# Designing a minibinder against a Microviridae nonstructural protein

The target is a nonstructural protein from an unclassified member of the Microviridae, a family of small bacteriophages. The binder is a 72-residue minibinder made of three helices.

Target sequence: MKLRLYAVLDKAVQAFNPPLCFRSEGEALRSFAAAVSDDRSMIGKYKTDYAFCFLGFYDDNTGQVESLPAVVSAEASTVLAQLNGYDSPDPFPGG

Starting binder sequence: SDEEREELARILYLYLVVQRYFSTGRIDELSPEARELAEEVRRRIRNGESVREVFEEYADVLERLIEEEEAQ

In silico complex, binder last:
């Protein structure tokens, strides 16, 4: 099965945390949302320092990693600001 | 409190999923019911309603529909 690889980018030190595997983007976003919502976590305390990035795939049958250029899927502070109505850009582009 | 964190986590998760479907152009991949609800959520927010309040109102239905999409 191709699992999805994500890592949190720590912008204060310009380095990624160790990557995590998920079965779907939804599973990954649930994990990130929990961290952002927990003010006891580093991500919850220092939201402006963290972004959640998609890195590629990991095949758990072959051990093969398919790495892709990192793509920001969500930023901790931006997402919370949008939810609370403080961000003026349209959160739902396209469509 | 733990309850407040769990509620925020749930609402933020639902927001992120819906936002990703729109921003990546995948809204048309959803079931008709899920797509109709996602479009209604966007319309209400574009009309000036509170993002958090709209997602709180639809949270149970959104969560069910998203879980059904991921189970396929």
């Amino acid at each position: 099965m191709k699992l999805r690889l994500y890592a949190v980018l720590d912008k204060a030190v310009q380095a990624f945390n160790p990557p995590l595997c998920f079965r779907s983007e939804g599973e990954a976003l649930r994990s990130f949302a929990a961290a952002v919502s927990d003010d006891r976590s580093m991500i919850g305390k220092y939201k402006t320092d963290y972004a959640f990035c998609f890195l590629g795939f990991y095949d758990d049958n072959t051990g093969q990693v398919e790495s892709l250029p990192a793509v920001v899927s969500a930023e901790a502070s931006t997402v919370l600001a949008q939810l609370n109505g403080y961000d003026s850009p349209d959160p739902f582009p396209g469509g | 409190s733990d309850e407040e964190r769990e509620e925020l986590a749930r609402i933020l998760y639902l927001y992120l999923v819906v936002q990703r479907y729109f921003s990546t152009g995948r809204i048309d991949e959803l079931s008709p019911e899920a797509r109709e609800l996602a479009e209604e959520v966007r319309r209400r927010i574009r009309n000036g309603e509170s993002v958090r309040e709209v997602f709180e109102e639809y949270a149970d239905v959104l969560e069910r529909l998203i879980e059904e999409e991921e189970a396929q």

Every structure here is predicted, and each design is judged by computed scores on its predicted complex, not by a binding measurement.

## The site

The target offers a greasy groove between two helices, lined by its Leu29, Ala33, Val36, Val79 and Leu83. On one side, a loop presents the target's Phe92, flanked by Pro91, Pro93 and two glycines. Charged residues ring the groove: Glu25, Arg30, Asp38, Asp39, Arg40 and Asp90.

The binder's first helix fills the groove with Leu12, Tyr15 and Leu16. Its second helix reaches the Phe92 loop, and its third adds contacts to Leu83, Phe92 and Arg30. Each design below changes the best design so far.

## 1. Serine in place of Arg42

Arg42, on the binder's second helix, lies against the target's Phe92 and hydrogen-bonds to the backbone of Gly94. This replacement is worth a look for how little it moves predicted binding to the target: the design ranks about the same, and the best design so far stays as it was. Ser42 still touches Phe92 but loses the hydrogen bond. The binder's Arg46 gains one to the backbone of Gly95, which may compensate.

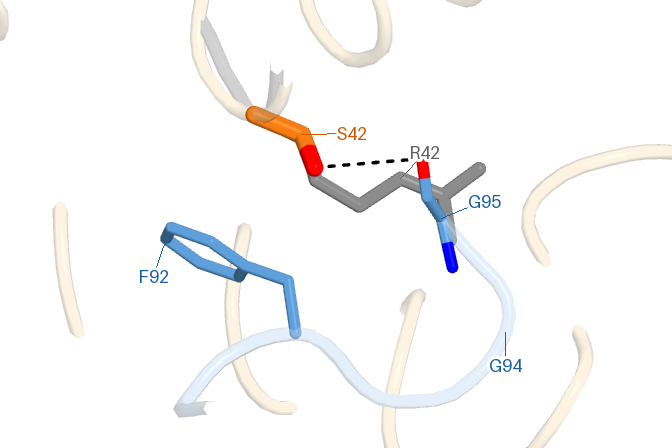
Serine (orange) in place of the binder's Arg42 (gray), with the target's Phe92, Gly94 and Gly95 in blue. The close-ups each come from a single predicted structure, whose polar contacts are dashed; the text goes by what most predictions agree on, which may be fewer bonds.

## 2. Aspartate in place of Glu70

Glu70, on the third helix, sits at the rim, only lightly touching the target's Ser24, Gly26 and Glu27. When aspartate is applied here, predicted contact with the target should persist about unchanged, and the replacement is not carried forward. Asp70 has the same light contacts. It keeps the negative charge on a shorter side chain, so a small effect is unsurprising.

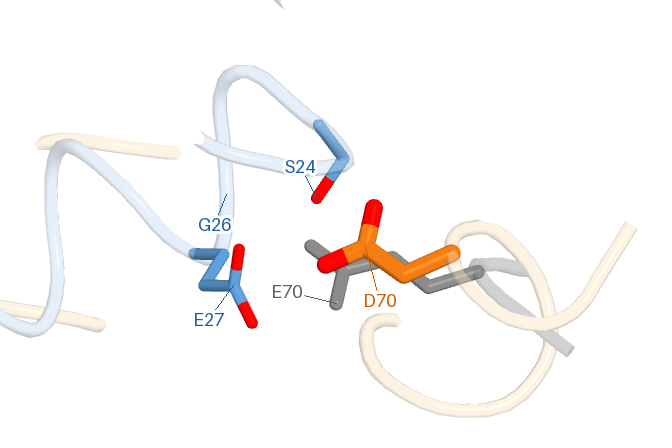
Aspartate in place of the binder's Glu70, near the target's Ser24, Gly26 and Glu27.

## 3. Phenylalanine in place of Tyr15

Tyr15, mid-way along the first helix, packs against the target's Val79, Gln82, Leu83, Pro91 and Phe92, and hydrogen-bonds to Gln82. Model output for phenylalanine here: improved binding to the target. This becomes the best design so far. Phe15 keeps all the packing and gives up only the hydrogen bond, while the binder's Gln19 now bonds to Gln82. Probably the largely nonpolar surroundings suit a ring without a hydroxyl.

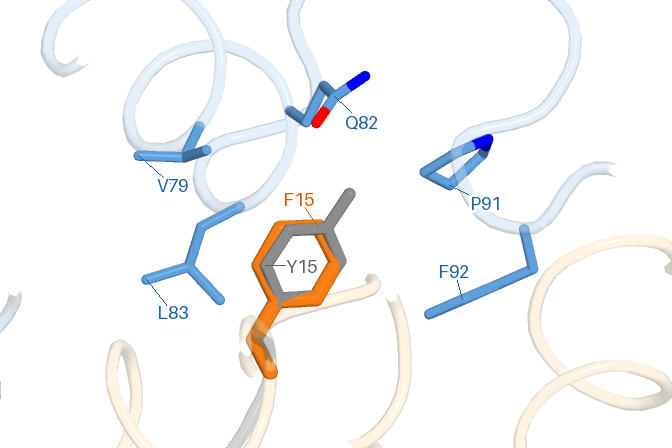
Phenylalanine in place of the binder's Tyr15, with the target's Val79, Gln82, Leu83, Pro91 and Phe92.

## 4. Arginine in place of Phe15, leucine in place of Phe22

Both residues are on the first helix. Phe15 has the packing just described, and Phe22, near the helix end, rests on the target's Phe92. If both replacements are engineered into this binder, the target is predicted to find it a far looser partner, so neither is kept. The model no longer places the binder reliably, leaving no new contacts to read. A charged side chain in a greasy groove is a likely cause, but the two changes are not separated.

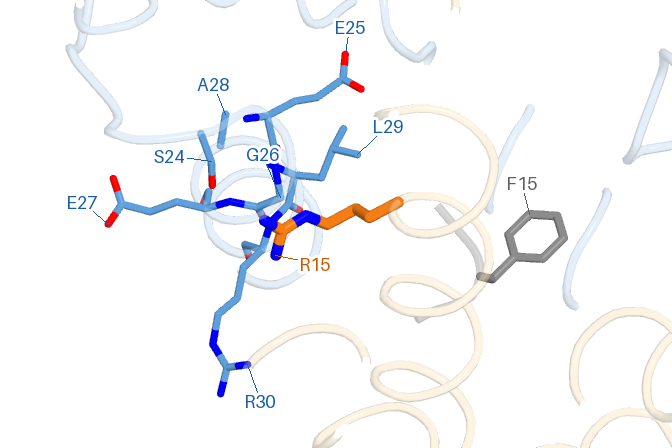
Arginine in place of the binder's Phe15, laid onto the earlier design's pose, with target residues Ser24 to Arg30.

## 5. Glutamate in place of Arg20, threonine in place of Val51

Arg20, on the first helix, forms a salt bridge with the target's Glu25, packs on Leu29 and Ser73, and hydrogen-bonds to the backbone of Ser73. Val51, on the third helix, packs on Leu83. Carrying both replacements, the binder is predicted to attach more firmly, and both join the best design so far.

The contacts don't explain this. Glu20 sits near Glu25, a like charge, and Thr51 merely keeps the Leu83 contact. Elsewhere, the binder's Leu8 gains Leu80 and its Tyr13 gains Leu29. Which replacement helps is unknown.

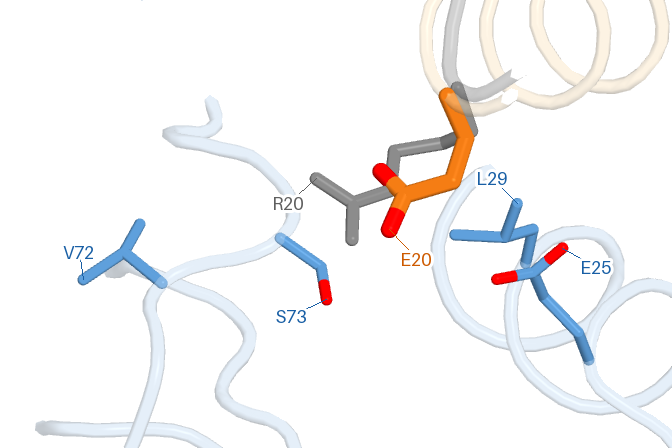
Glutamate in place of the binder's Arg20, with the target's Glu25, Leu29, Val72 and Ser73.

## 6. Glutamine in place of Leu8, leucine in place of Val17

Leu8, early in the first helix, packs on the target's Ser37 and Leu80. Val17, farther along, packs on Leu29. This pair is worth a look, because it is predicted to impair binding to the target severely; the best design so far is unchanged. Gln8 and Leu17 each keep only faint contact, and the binder's Leu16 loses Ala33. Putting a polar side chain beside Leu80 may contribute, though the pair can't be untangled.

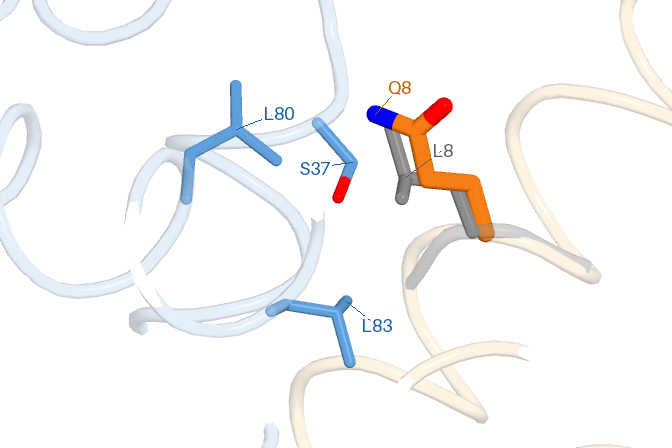
Glutamine in place of the binder's Leu8, with the target's Ser37, Leu80 and Leu83.

## 7. Valine in place of Ile45, glutamine in place of Glu70

Ile45, on the second helix, packs on the target's Phe92. Glu70 now hydrogen-bonds to Ser24 and to the backbone of Gly26. When both replacements are applied, predicted contact should persist much as before, and neither is adopted. Val45 touches Pro91 as well as Phe92, and Gln70 keeps both hydrogen bonds. Each swap is chemically mild: one greasy side chain for another, and one hydrogen-bonding group for another.

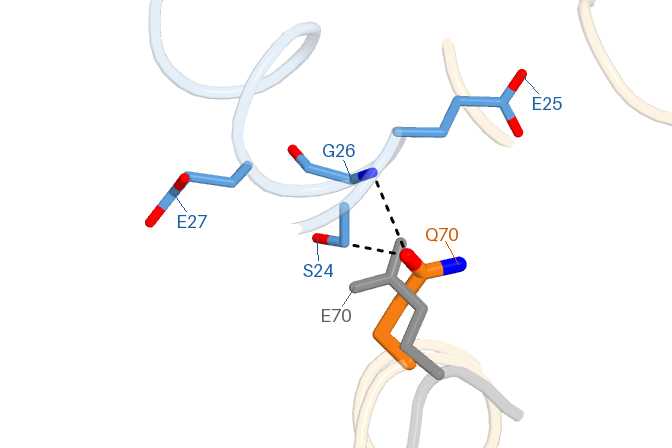
Glutamine in place of the binder's Glu70, with the target's Ser24, Glu25, Gly26 and Glu27.

## 8. Glutamine in place of Arg26

Arg26, in the loop after the first helix, forms a salt bridge with the target's Glu25. Model output for glutamine here: essentially unaltered binding to the target. The best design so far keeps its arginine. Gln26 replaces the salt bridge with a hydrogen bond to Glu25, so a polar link survives, which may be enough at this edge.

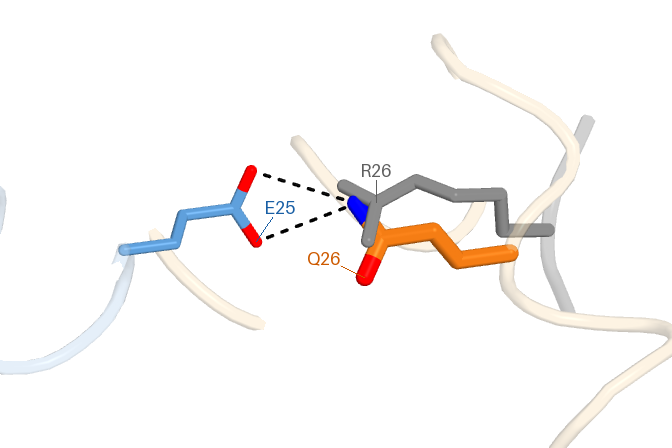
Glutamine in place of the binder's Arg26, with the target's Glu25.

## 9. Alanine in place of Arg5, phenylalanine in place of Leu12

Arg5, near the start of the first helix, packs on the target's Ser37 and Asp38, with Arg40 close by. Leu12 sits deep in the groove against Ala33, Val36, Val79 and Leu83. If both replacements are engineered in, the target is predicted to find the binder a much looser partner, and both are dropped. Ala5 hardly reaches Ser37. Phe12 keeps every contact of Leu12 and adds Leu80, yet neighboring Leu8 and Leu16 each lose one. Crowding by the larger ring is possible, as is the loss of arginine's charge.

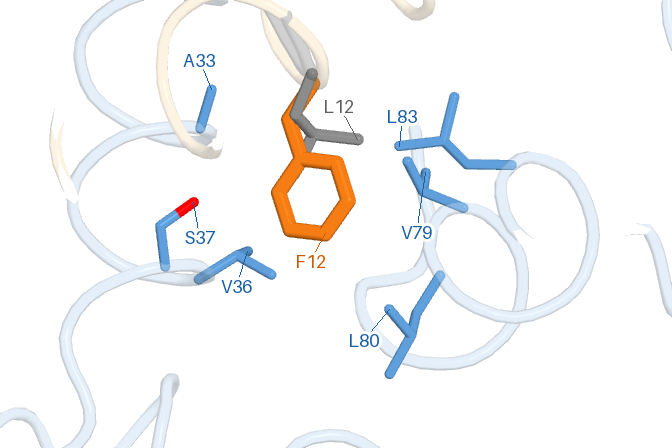
Phenylalanine in place of the binder's Leu12, with the target's Ala33, Val36, Ser37, Val79, Leu80 and Leu83.

## 10. Proline in place of Phe22, alanine in place of Glu70

Phe22 packs on the target's Phe92; Glu70 hydrogen-bonds to Ser24 and the backbone of Gly26. Carrying both replacements, the binder is predicted to attach far less firmly, so the best design so far stands. No dependable placement remains to inspect. Proline tends to disrupt helices, a plausible cause, but alanine also removes Glu70's hydrogen-bonding group.

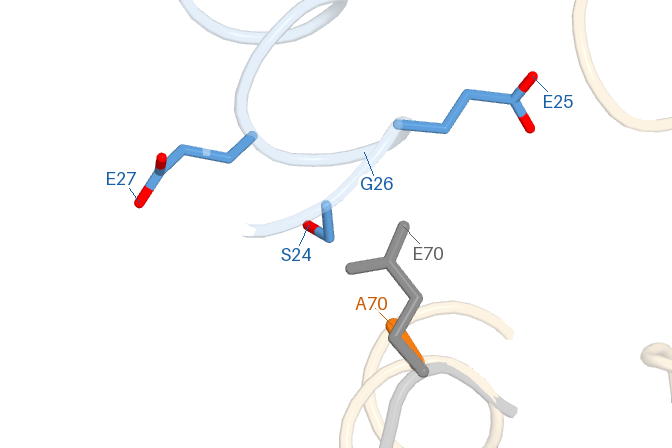
Alanine in place of the binder's Glu70, laid onto the earlier design's pose, with the target's Ser24, Glu25, Gly26 and Glu27.

## 11. Phenylalanine in place of Val18

Val18, on the first helix, packs on the target's Phe92. This replacement is worth a look, because it is predicted to impair binding to the target, and it is not kept. Phe18 holds no steady contact, even though the binder's Asp2 and Arg5 gain salt bridges to Arg40 and Asp38. The larger ring probably fits poorly where valine did.

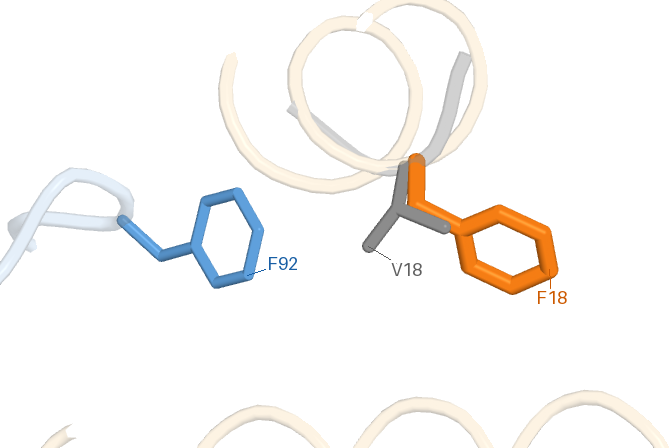
Phenylalanine in place of the binder's Val18, with the target's Phe92.

## 12. Tyrosine in place of Arg5

Arg5 packs on the target's Ser37 and Asp38, near Arg40. When tyrosine is applied here, predicted contact with the target should weaken greatly, and arginine stays. The binder's position becomes uncertain, so there are no new contacts to compare. Losing a positive charge beside Asp38 and Asp39 is a reasonable suspect.

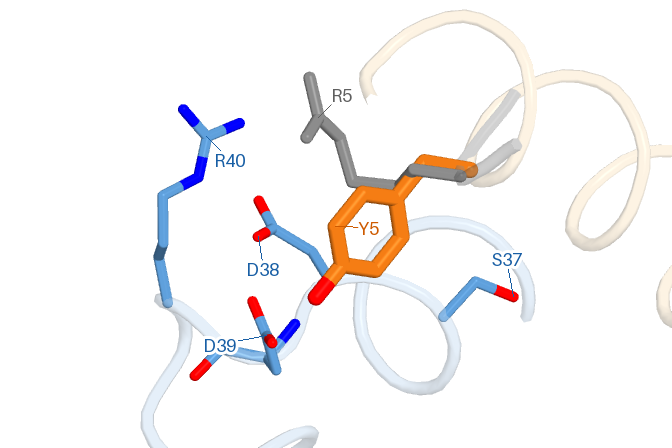
Tyrosine in place of the binder's Arg5, laid onto the earlier design's pose, with the target's Ser37, Asp38, Asp39 and Arg40.

## 13. Methionine in place of Gln19

Gln19, on the first helix, hydrogen-bonds to the target's Gln82 and to the backbone of Pro91, and packs on Phe92. Model output for methionine here: binding to the target about unaltered. Gln19 remains in the best design so far. Met19 loses both hydrogen bonds but packs on Pro91 and Phe92, so greasy contact may offset the lost polar ones.

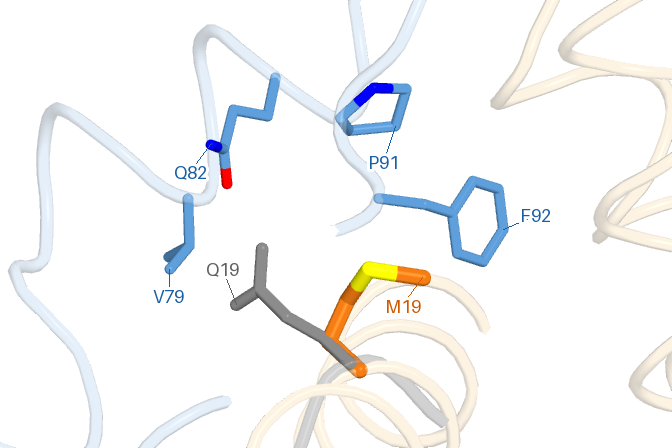
Methionine in place of the binder's Gln19, with the target's Val79, Gln82, Pro91 and Phe92.

## 14. Isoleucine in place of Phe22

Phe22 packs on the target's Phe92. If isoleucine is engineered in here, the target is predicted to find the binder a nearly unchanged partner, and the best design so far keeps phenylalanine. Ile22 still packs on Phe92, which suggests that a greasy side chain suffices without a ring.

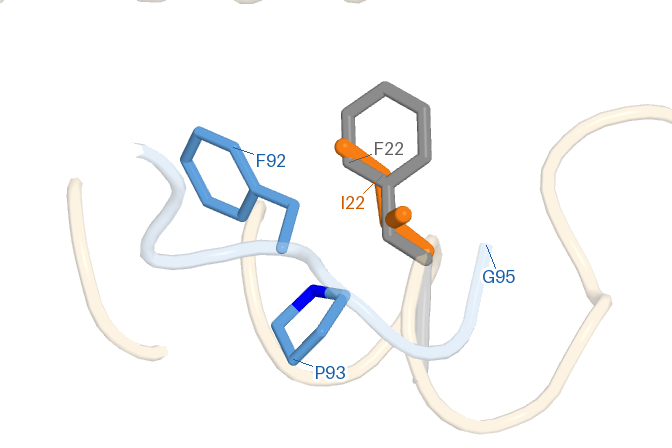
Isoleucine in place of the binder's Phe22, with the target's Phe92, Pro93 and Gly95.

## 15. Tyrosine in place of Ala9

Ala9, on the first helix, makes a hydrogen bond from its own backbone to the target's Ser37. Carrying tyrosine, the binder is predicted to attach far less firmly, and alanine is retained. Tyr9 packs on Arg30, Ala33 and Ala34, but the backbone bond to Ser37 disappears, as do the binder's Glu63 salt bridge to Arg30 and Glu70 bond to Ser24. The bulky side chain likely forces the helix off its close approach.

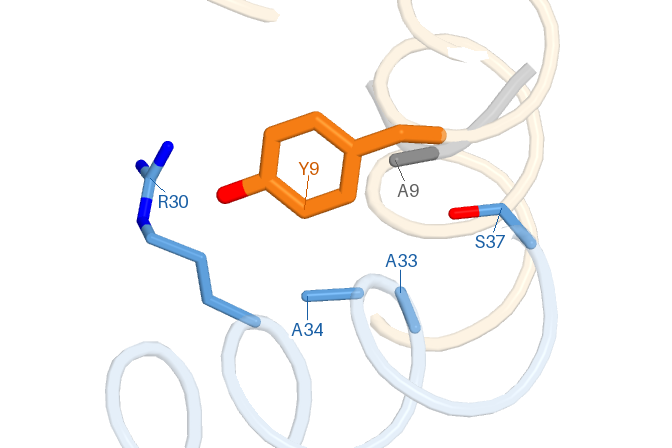
Tyrosine in place of the binder's Ala9, with the target's Arg30, Ala33, Ala34 and Ser37.

## 16. Isoleucine in place of Leu16, phenylalanine in place of Arg46

Leu16, on the first helix, packs on the target's Leu29, Ala33 and Val79. Arg46, on the second, forms a salt bridge with Asp90. The pair is worth a look, because it is predicted to impair binding to the target drastically, and it is rejected. The model settles on no clear arrangement. Phenylalanine cannot replace the salt bridge, but the change at Leu16 may matter too.

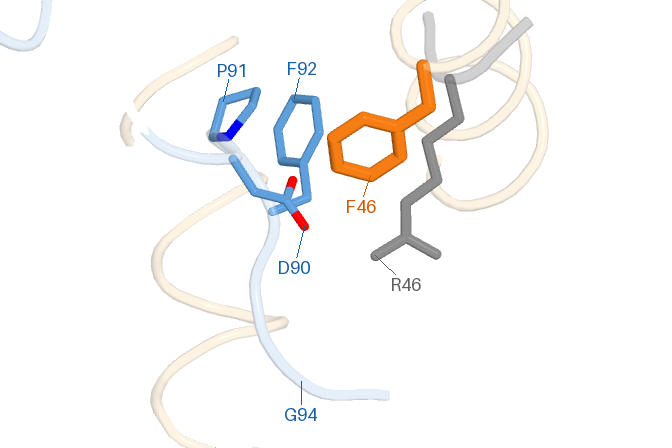
Phenylalanine in place of the binder's Arg46, laid onto the earlier design's pose, with the target's Asp90, Pro91, Phe92 and Gly94.

## The best design overall

The best design is the one from section 5. It differs from the start by phenylalanine at 15, glutamate at 20 and threonine at 51, and its interface is predicted with confidence.

Final binder sequence: SDEEREELARILYLFLVVQEYFSTGRIDELSPEARELAEEVRRRIRNGESTREVFEEYADVLERLIEEEEAQ

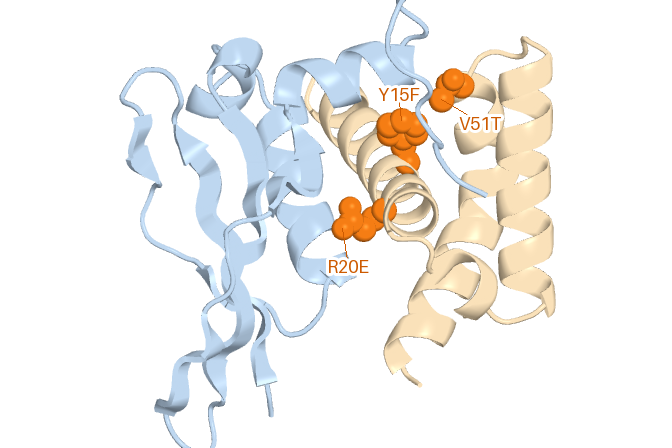
The whole final complex, target in pale blue and binder in pale orange, with the side chains that differ from the start as orange spheres.

## What this target wants from a binder

The predictions favor a first helix that is greasy where it enters the groove. Position 15 does best with phenylalanine. Leucine at 8, 12 and 16 is the safe choice, since every design that changes one ranks far worse, though always alongside a second replacement. Small residues belong where the helix runs close: alanine at 9 and valine at 18 both lose out to large rings.

Around the target's Phe92, the need is for greasy contact more than an exact shape. Isoleucine serves at 22 and methionine at 19, and valine at 45 appears tolerable.

At the rim, the predictions favor keeping arginine at 5, near Asp38 and Asp39, and probably at 46, opposite Asp90. Positions 26, 42 and 70 are more forgiving: glutamine serves at 26, serine at 42, and aspartate at 70, with glutamine there apparently fine too. The gain that came with glutamate at 20 and threonine at 51 remains unexplained, and is best treated as a result of the pair.

Above all, avoid a charge at 15, bulk at 9 or 18, and the loss of arginine at 5.